# Mutating a minibinder against an ADP-ribosylating transferase

The target is an ADP-ribosylating transferase.

Target sequence: MVKDWIPISHDNYKQVQGPFYHGTKANLAIGDLLTTGFISHFEDGRILKHIYFSALMEPAVWGAELAMSLSGLEGRGYIYIVEPTGPFEDDPNLTNKRFPGNPTQSYRTCEPLRIVGVVEDWEGHPVELIRGMLDSLEDLKRRGLHVIED

Starting binder: SRDRRRFERLQRDYRRLRRRLEAVQARLPGNAGVAMLMYYMRLVELSALAKYDELVREYPDGDLAAYERFLAAAEGLIDAFEREVEKRERQ

This is the structural model for those sequences.
Amino acid sequence: MVKDWIPISHDNYKQVQGPFYHGTKANLAIGDLLTTGFISHFEDGRILKHIYFSALMEPAVWGAELAMSLSGLEGRGYIYIVEPTGPFEDDPNLTNKRFPGNPTQSYRTCEPLRIVGVVEDWEGHPVELIRGMLDSLEDLKRRGLHVIED
Amino acid sequence: SRDRRRFERLQRDYRRLRRRLEAVQARLPGNAGVAMLMYYMRLVELSALAKYDELVREYPDGDLAAYERFLAAAEGLIDAFEREVEKRERQ
């Protein structure tokens, strides 16, 4: 039986089970805290209010690959297992506005994420997919046609 | 022009691939890979349309080839999703 999706907010976030993932270009150590200022490069150097994570691998894979490609770095990036240190909520860029529910199980928080593990066994996407998406996002942002809701 | 015809062909390809992916989504509800690809394909198509309008219906040569390569890569992923649907429905 398919259940109606219940949005995640600061009132009910504790019901969400991990493990949680975050994909990045940064080489981090277990115990490190990942903060919002660390990931601001996607927003024209602006400091984002939130840091984004997911309970599924797929958004983290895309996140790592896009971060690497945006930075001109060779390699696929890193995927970490993370624990939020405070309340979190659904990522509005991937829920309700884009898809019914939260099929990617994507979340965001204003509090740091603690690095608690590393995922080493994962496969990326074809480079043409990653480059095409990145180039298009940059183009749409220049035109004012795509705005990240932060 | 040649660029116009090539762009129109690519738009037909995009719409065909999108319809295939929508059919996959209906049979693999909640699949994160399908959802992410659907979202990103939409963004790439919107950028392609905006560029076409701006350049007096001439797509820059490199960008048109990049759009074509993106669609070919997306088709590969859609092929894989369709095989997964077929596999599950046989079981």
């Amino acid at each position: 039986m398919v259940k109606d999706w219940i949005p995640i907010s600061h009132d009910n976030y504790k019901q969400v089970q991990g493990p949680f993932y975050h994909g990045t270009k940064a080489n981090l150590a277990i115990g490190d805290l990942l903060t919002t200022g660390f990931i601001s490069h996607f927003e024209d150097g602006r400091i984002l209010k939130h840091i984004y994570f997911s309970a599924l691998m797929e958004p983290a894979v895309w996140g790592a690959e896009l971060a690497m490609s945006l930075s001109g770095l060779e390699g696929r990036g890193y995927i970490y297992i993370v624990e939020p240190t405070g309340p979190f909520e659904d990522d509005p860029n991937l829920t309700n506005k884009r898809f019914p529910g939260n099929p990617t199980q994507s979340y965001r928080t204003c509090e740091p994420l603690r690095i608690v593990g590393v995922v080493e066994d994962w496969e990326g996407h074809p480079v043409e997919l990653i480059r095409g998406m990145l180039d298009s996002l940059e183009d749409l942002k220049r035109r004012g046609l795509h705005v990240i809701e932060d | 022009s040649r660029d116009r015809r090539r762009f129109e062909r690519l738009q037909r390809d995009y719409r065909r691939l999108r319809r295939r992916l929508e059919a996959v989504q209906a049979r693999l509800p909640g699949n994160a890979g399908v959802a992410m690809l659907m979202y990103y394909m939409r963004l790439v198509e919107l950028s392609a349309l905006a560029k076409y309008d701006e350049l007096v219906r001439e797509y820059p040569d490199g960008d048109l080839a990049a759009y074509e390569r993106f669609l070919a890569a997306a088709e590969g992923l859609i092929d894989a999703f369709e095989r997964e649907v077929e596999k599950r429905e046989r079981q």

All structures and outcomes here are computed predictions rather than measurements, and real binding may differ.

## Y40E, A50G and E54Y

The starting binder is the first parent. On its helix 2, Y40 rests against target W62 and M133, while A50 touches target R143 and E54 forms a salt bridge with it. What happens when all three change?

Result: The variant is expected to be a far weaker binder. It docks differently, with E40 hydrogen bonding to target S136 and touching L140, while G50 and Y54 find no lasting partner. Putting a charge at a hydrophobic site, breaking a salt bridge and loosening the helix with glycine could all contribute.

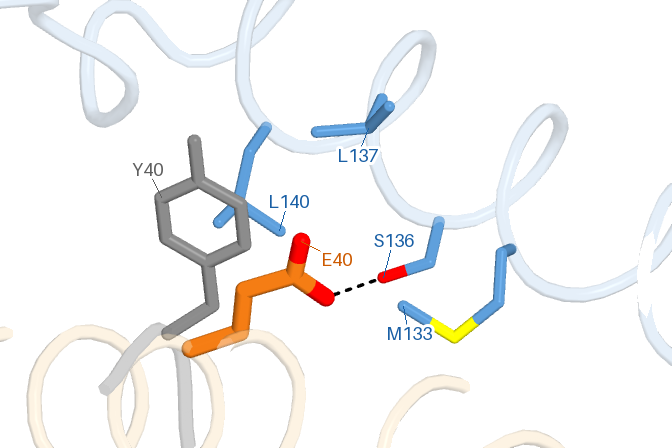
Y40E near target M133, S136, L137 and L140 (blue), with the old side chain gray, the new one orange and the parent overlaid on the new pose. Dashes in these pictures mark polar contacts in a single prediction; the discussion ignores those that don't recur across predictions.

## A35Q, L37G and L43M

Along binder helix 2, A35 meets target F99 and P103, L37 meets target L129, and L43 meets target M133, L140 and H146. How do glutamine, glycine and methionine compare?

Result: They are predicted to impair binding severely. No reliable bound arrangement emerges, so contacts cannot explain the loss.

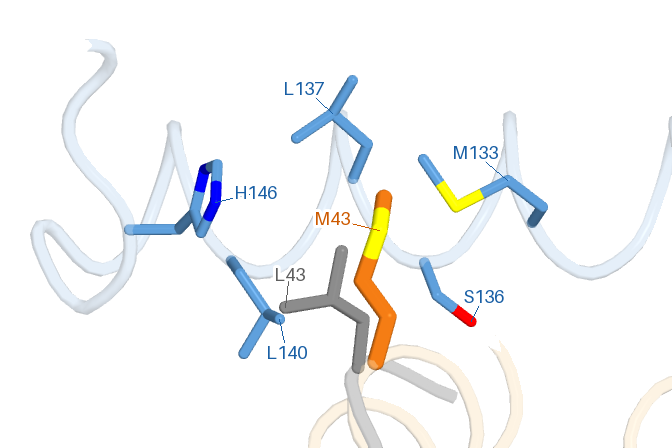
L43M near target M133, S136, L137, L140 and H146, with the variant overlaid on the parent's pose.

## V44M and L77F

Binder V44, on helix 2, touches target S136, and binder L77, on helix 3, touches target P126. What do larger hydrophobic side chains do here?

Result: The pair is computed to be strongly unfavorable. M44 adds target G132 and F77 adds target H125 and L129, but binder L37 loses target L129, and binder L43 and L46 lose target L140. The added bulk may keep neighboring leucines from settling in.

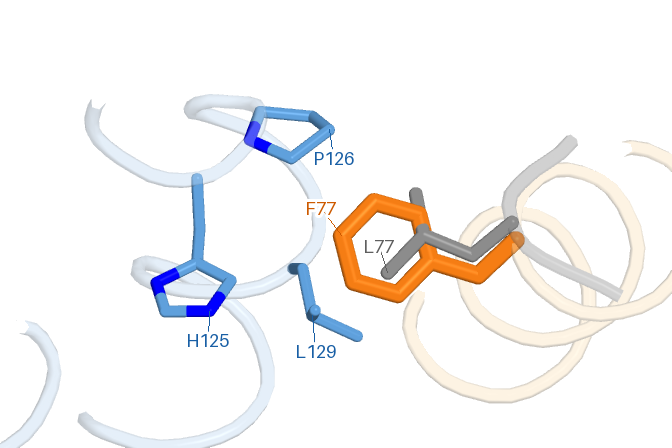
L77F beside target H125, P126 and L129.

## D3A and M38A

Neither binder D3, on helix 1, nor M38, on helix 2, has a consistent target contact. Does changing them to alanine matter?

Result: The change is predicted to improve binding, and this variant becomes the parent. A38 only grazes target R98. Binder M36 gains target P59, while binder Y39 and L43 lose target F99 and H146, respectively. These contacts offer no clear explanation, though alanine may help by favoring helical structure.

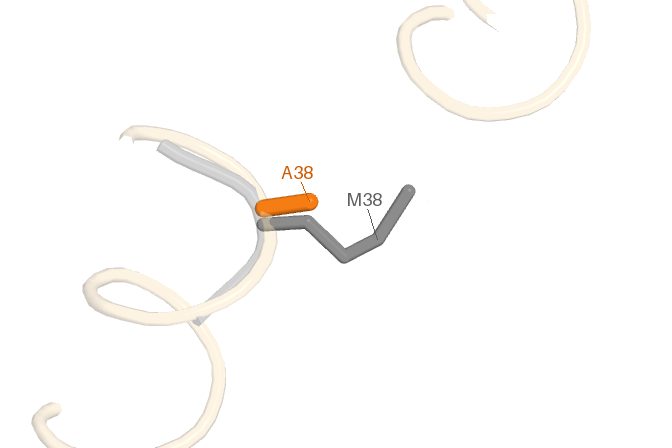
M38A, with no target residue near enough to show.

## Y40M and E68D

Binder Y40 lies against target W62 and M133, whereas binder E68, on helix 3, has no regular partner on the target. What follows from a methionine and a shorter acid?

Result: This variant ranks far worse than its parent. M40 keeps both target neighbors, while elsewhere binder A50 loses target R143 and binder Y39 gains target N93. The contacts do not account for so large a drop. Aspartate's poor fit in helices is one possibility, but neither mutation is isolated.

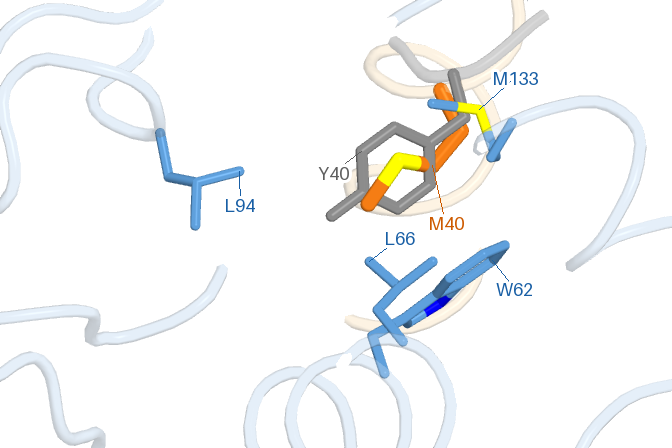
Y40M among target W62, L66, L94 and M133.

## L46E and L77A

Binder L46, on helix 2, leans on target L140, and binder L77 now covers target P126 and L129. How does the design respond to charging one leucine and shortening the other?

Result: The mutations are predicted to be deleterious. The binder shifts, E46 forms a salt bridge with target R98, and A77 hardly reaches target L129. Helix 2 also loses packing against target S136 and L140, which the new charge pair apparently cannot offset.

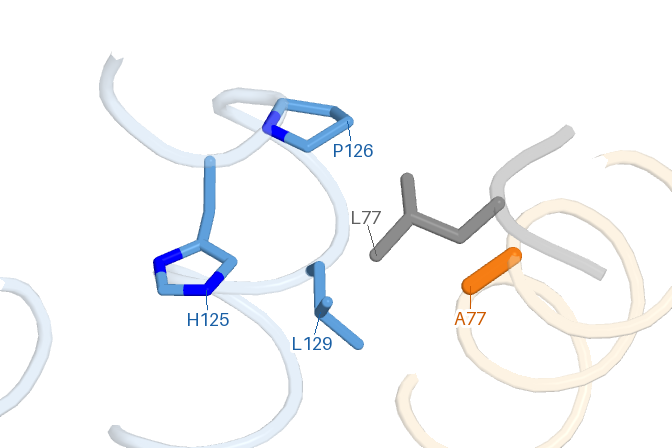
L77A beside target H125, P126 and L129.

## L43I and L46R

Binder L43 and L46 share target L140. What if one becomes isoleucine and the other arginine?

Result: A weaker binder is expected. It adopts another pose, where I43 touches target L140 and L145 and R46 has no stable contact. Variants with either charge at binder position 46 have now fallen behind, suggesting that a nonpolar residue better suits the target leucine.

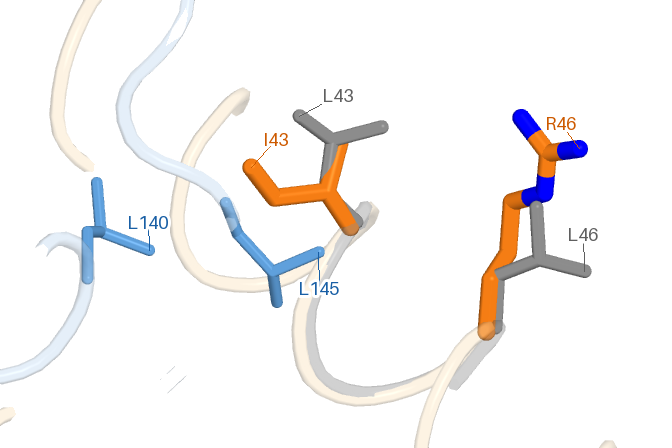
L43I and L46R near target L140 and L145, with the parent overlaid on the new pose.

## Y40M, V44A and L64D

Binder Y40 contacts target W62 and M133, and one turn along, V44 contacts target M133 and S136. Binder L64 sits in a loop without a lasting target contact. How does methionine at position 40 fare in this company?

Result: The combination is computed to be favorable and becomes the parent. M40 reaches target L66 as well as W62 and M133, A44 just brushes its old neighbors, and binder E22 and V34 gain target F99. Since Y40M also appears in a poorly ranked variant, context seems important. A smaller residue 44 may let the helix settle closer, although L64D could also contribute.

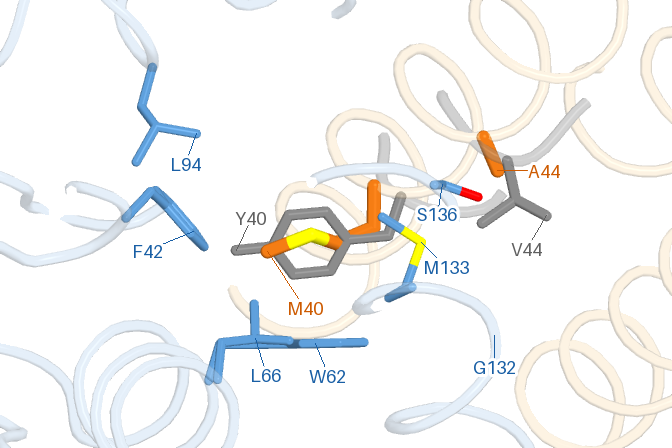
Y40M and V44A among target F42, W62, L66, L94, G132, M133 and S136.

## M36I and E54Y

Binder M36, on helix 2, nestles among target E58, P59, W62, L94 and T104. Binder E54 pairs with target R143. What do isoleucine and tyrosine make of these sites?

Result: They are predicted to impair binding. I36 no longer reaches target L94, Y54 only skims target R143, and binder E22 loses target R98 and F99. Shorter, branched isoleucine may fill the site less well, and tyrosine cannot replace the charge pair.

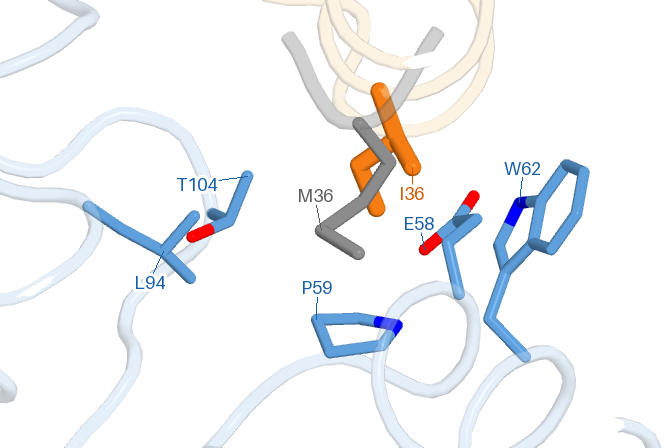
M36I among target E58, P59, W62 and T104.

## N31K and L77W

Binder loop residue N31 lightly touches target P103, while binder L77 now sits on target L129 and G132. What comes of introducing lysine and tryptophan?

Result: The variant ranks far worse. K31 has no steady partner, W77 lies against target H125 and P126 instead, and binder L46 and A50 lose target L140 and R143. As with phenylalanine, a ring at position 77 may disturb how helix 2 is seated.

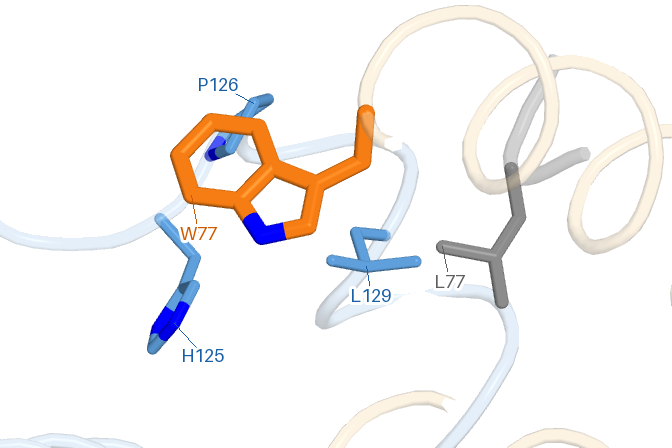
L77W near target H125, P126 and L129, with the parent overlaid on the new pose.

## E22F, Q25R and L46A

On binder helix 1, E22 and Q25 both touch target F99, and E22 also makes a salt bridge with target R98. Binder L46 contacts target L140. What is the effect of replacing all three?

Result: The set is predicted to be neutral, and the parent stays. F22 and R25 still meet target F99, and A46 still meets target L140. The salt bridge and the leucine's full length appear dispensable when packing survives, though opposing effects could cancel.

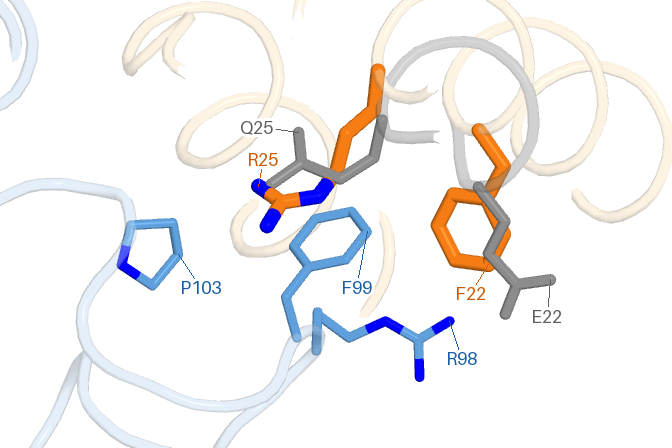
E22F and Q25R beside target R98, F99 and P103.

## G33A, M40L and F70A

Binder G33, early in helix 2, grazes target E58, and binder M40 spans target W62, L66 and M133. Binder F70, on helix 3, no longer has a consistent target contact. Do two alanines and a leucine change anything?

Result: Predicted binding is about the same, so the parent is kept. A33 sits against target E58, L40 holds target W62 and M133 without L66, and A70 remains unengaged. Position 40 seems to accept more than one hydrophobic side chain.

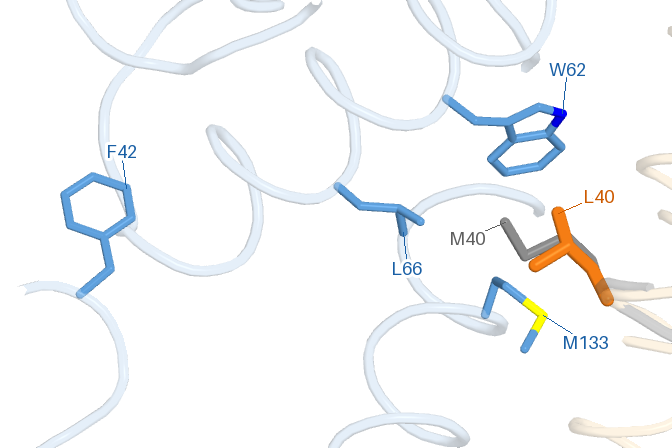
M40L among target F42, W62, L66 and M133.

## E22S and F81V

Binder E22 engages target R98 and F99, and binder F81, on helix 3, covers target L129 and M133. What happens when both get smaller?

Result: The pair is predicted to be strongly deleterious. Neither new residue holds a target contact, and the binder shifts. Because an earlier variant tolerates losing the salt bridge, lost packing on target F99, L129 and M133 is the likelier cause.

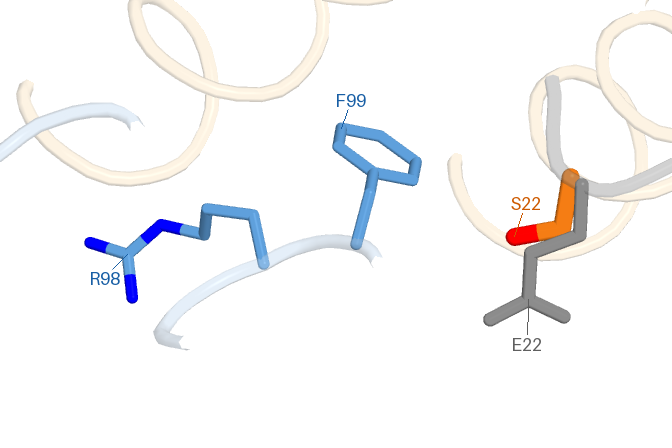
E22S beside target R98 and F99.

## K51W, A80Y and E84T

Binder K51, on helix 2, lies against target D139. Binder A80 and E84, on helix 3, both border target L129. How do two aromatics and a threonine fit?

Result: This is expected to be a much weaker binder. Y80 touches target P126 and L129, but W51 and T84 disengage, and in the shifted pose binder E22 loses target R98 and F99. Tyrosine may need more room than the alanine site offers.

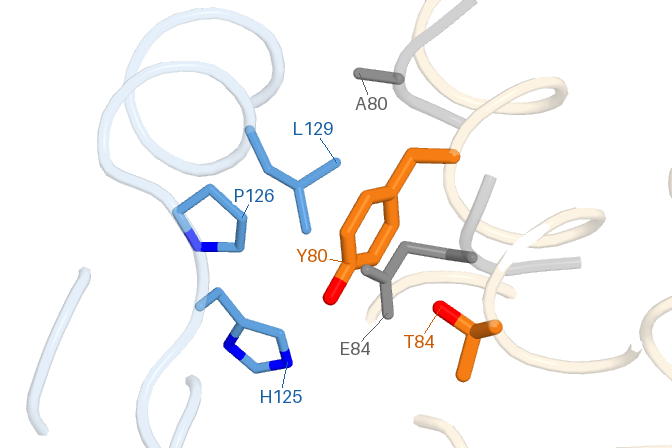
A80Y and E84T beside target H125, P126 and L129.

## M36R and Y39F

Binder M36 occupies the patch around target W62 and shares target L94 with binder Y39, a turn along helix 2. How do arginine and phenylalanine behave there?

Result: The change is computed to be unfavorable. F39 keeps target L94. R36 retains target W62 and L94 but loses E58, P59 and T104, forming no salt bridge with that glutamate. A charged side chain probably suits this largely nonpolar patch less well, though the missing tyrosine hydroxyl could also matter.

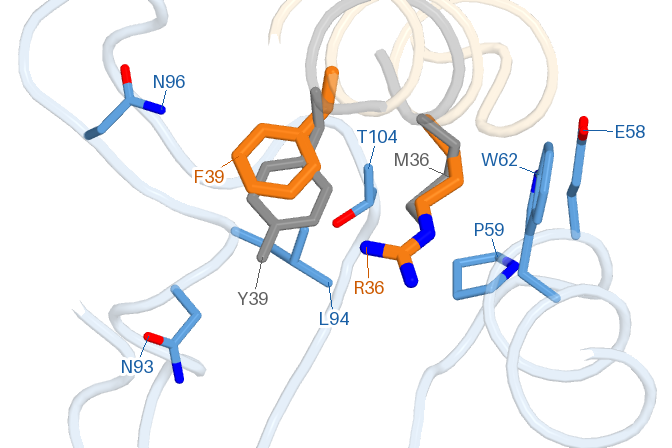
M36R and Y39F among target E58, P59, W62, N93, L94, N96 and T104.

## R18A, E22D and G30P

Binder R18, on helix 1, sits against the like-charged target R98. Binder E22 contacts target R98 and F99, and binder loop residue G30 skims target P103. What follows from removing the positive charge, shortening the acid and stiffening the loop?

Result: Together they are predicted to impair binding greatly. A18 grazes target R98, and D22 keeps the salt bridge but loses target F99. P30 meets target L56, the pose shifts, and binder L43 and L46 leave target L140. Proline may redirect the loop, and the salt bridge alone seems insufficient to hold the pose.

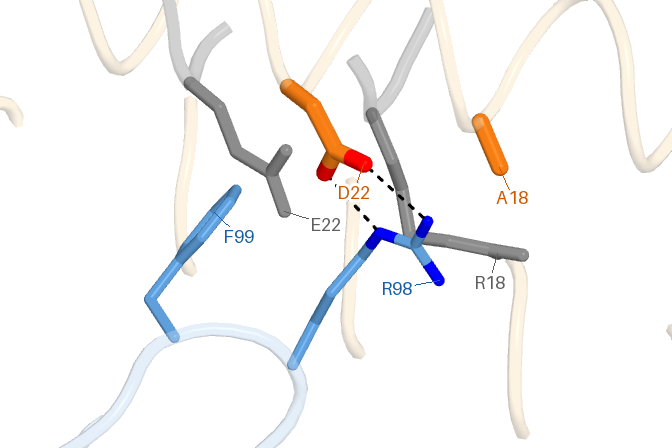
E22D and R18A near target R98 and F99, with the parent overlaid on the new pose.

## S47L, A50L and R88H

Binder S47, on helix 2, fits against target S136 and L140 and hydrogen bonds to D139. Binder A50 touches target R143, and binder R88, on helix 3, forms a salt bridge with target E58. What do two leucines and a histidine bring?

Result: The design ranks far worse. In a shifted pose, L47 touches target L137 and L140 without the hydrogen bond, L50 only brushes target L140 and L145, and H88 has no lasting contact. Crowding and lost polar interactions are both plausible causes.

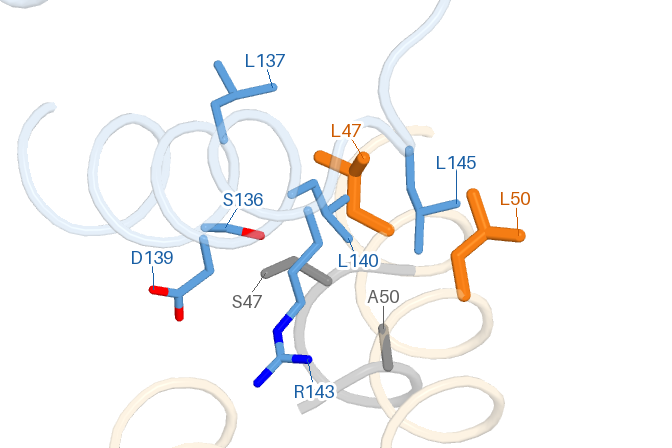
S47L and A50L among target S136, L137, D139, L140, R143 and L145.

## R18E and K87W

Binder R18 places a positive charge beside target R98, and binder K87, on helix 3, scarcely reaches target P126. What do a charge reversal and a tryptophan do?

Result: They are predicted to be neutral and are not carried forward. E18 makes only glancing contact with target R98, and W87 finds no steady partner. Both positions appear peripheral, and the parent's like-charge pairing may cost little.

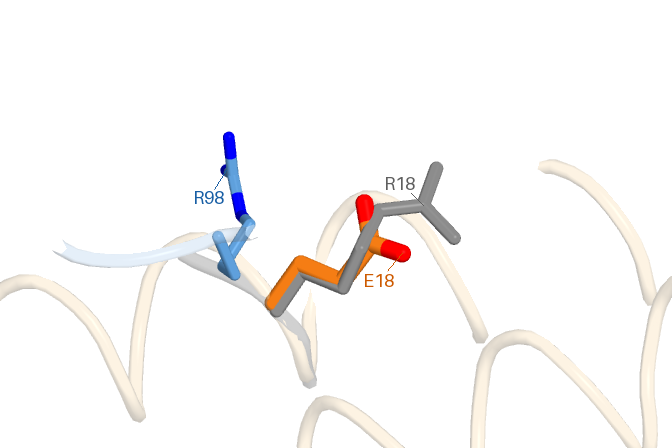
R18E beside target R98.

## The final design

The best design carries D3A, M38A, Y40M, V44A and L64D. It is expected to be a far stronger binder than the start, and its interface is predicted with confidence.

Final sequence: SRARRRFERLQRDYRRLRRRLEAVQARLPGNAGVAMLAYMMRLAELSALAKYDELVREYPDGDDAAYERFLAAAEGLIDAFEREVEKRERQ

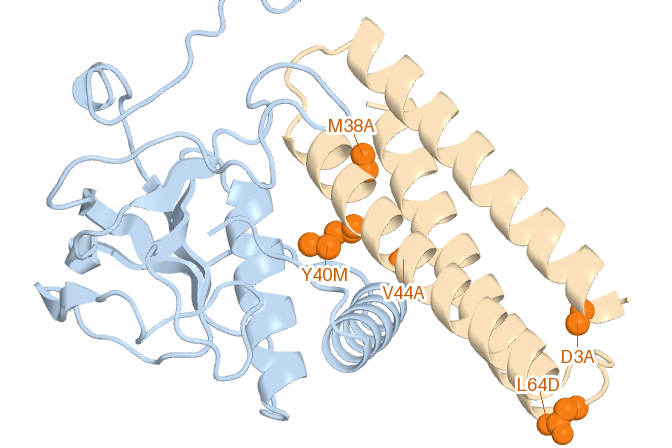
The final complex, with the target pale blue, the binder pale orange and side chains that differ from the start as orange spheres.

## What this target wants from a binder

Every variant combines mutations, so preferences at single positions are inferences. The predictions favor a hydrophobic face on binder helix 2, with methionine at 36 and methionine or leucine at 40 around target W62. Further along, they favor leucine at 43 and leucine or alanine at 46 against target L140.

Small side chains appear to suit binder positions 44, 47, 50 and 80, with serine at 47 also hydrogen bonding to target D139. On helix 3, the predictions favor leucine at 77 and phenylalanine at 81 over target L129. Binder E54 and R88 add salt bridges to target R143 and E58, while at binder position 22, reaching target F99 seems to matter more than charge.

The predictions disfavor variants with charges at binder positions 36, 40 or 46, aromatics or alanine at 77, extra bulk at the small positions, or new glycines in helix 2. A new local contact is a poor guide when it comes with lost packing elsewhere, especially on target L140.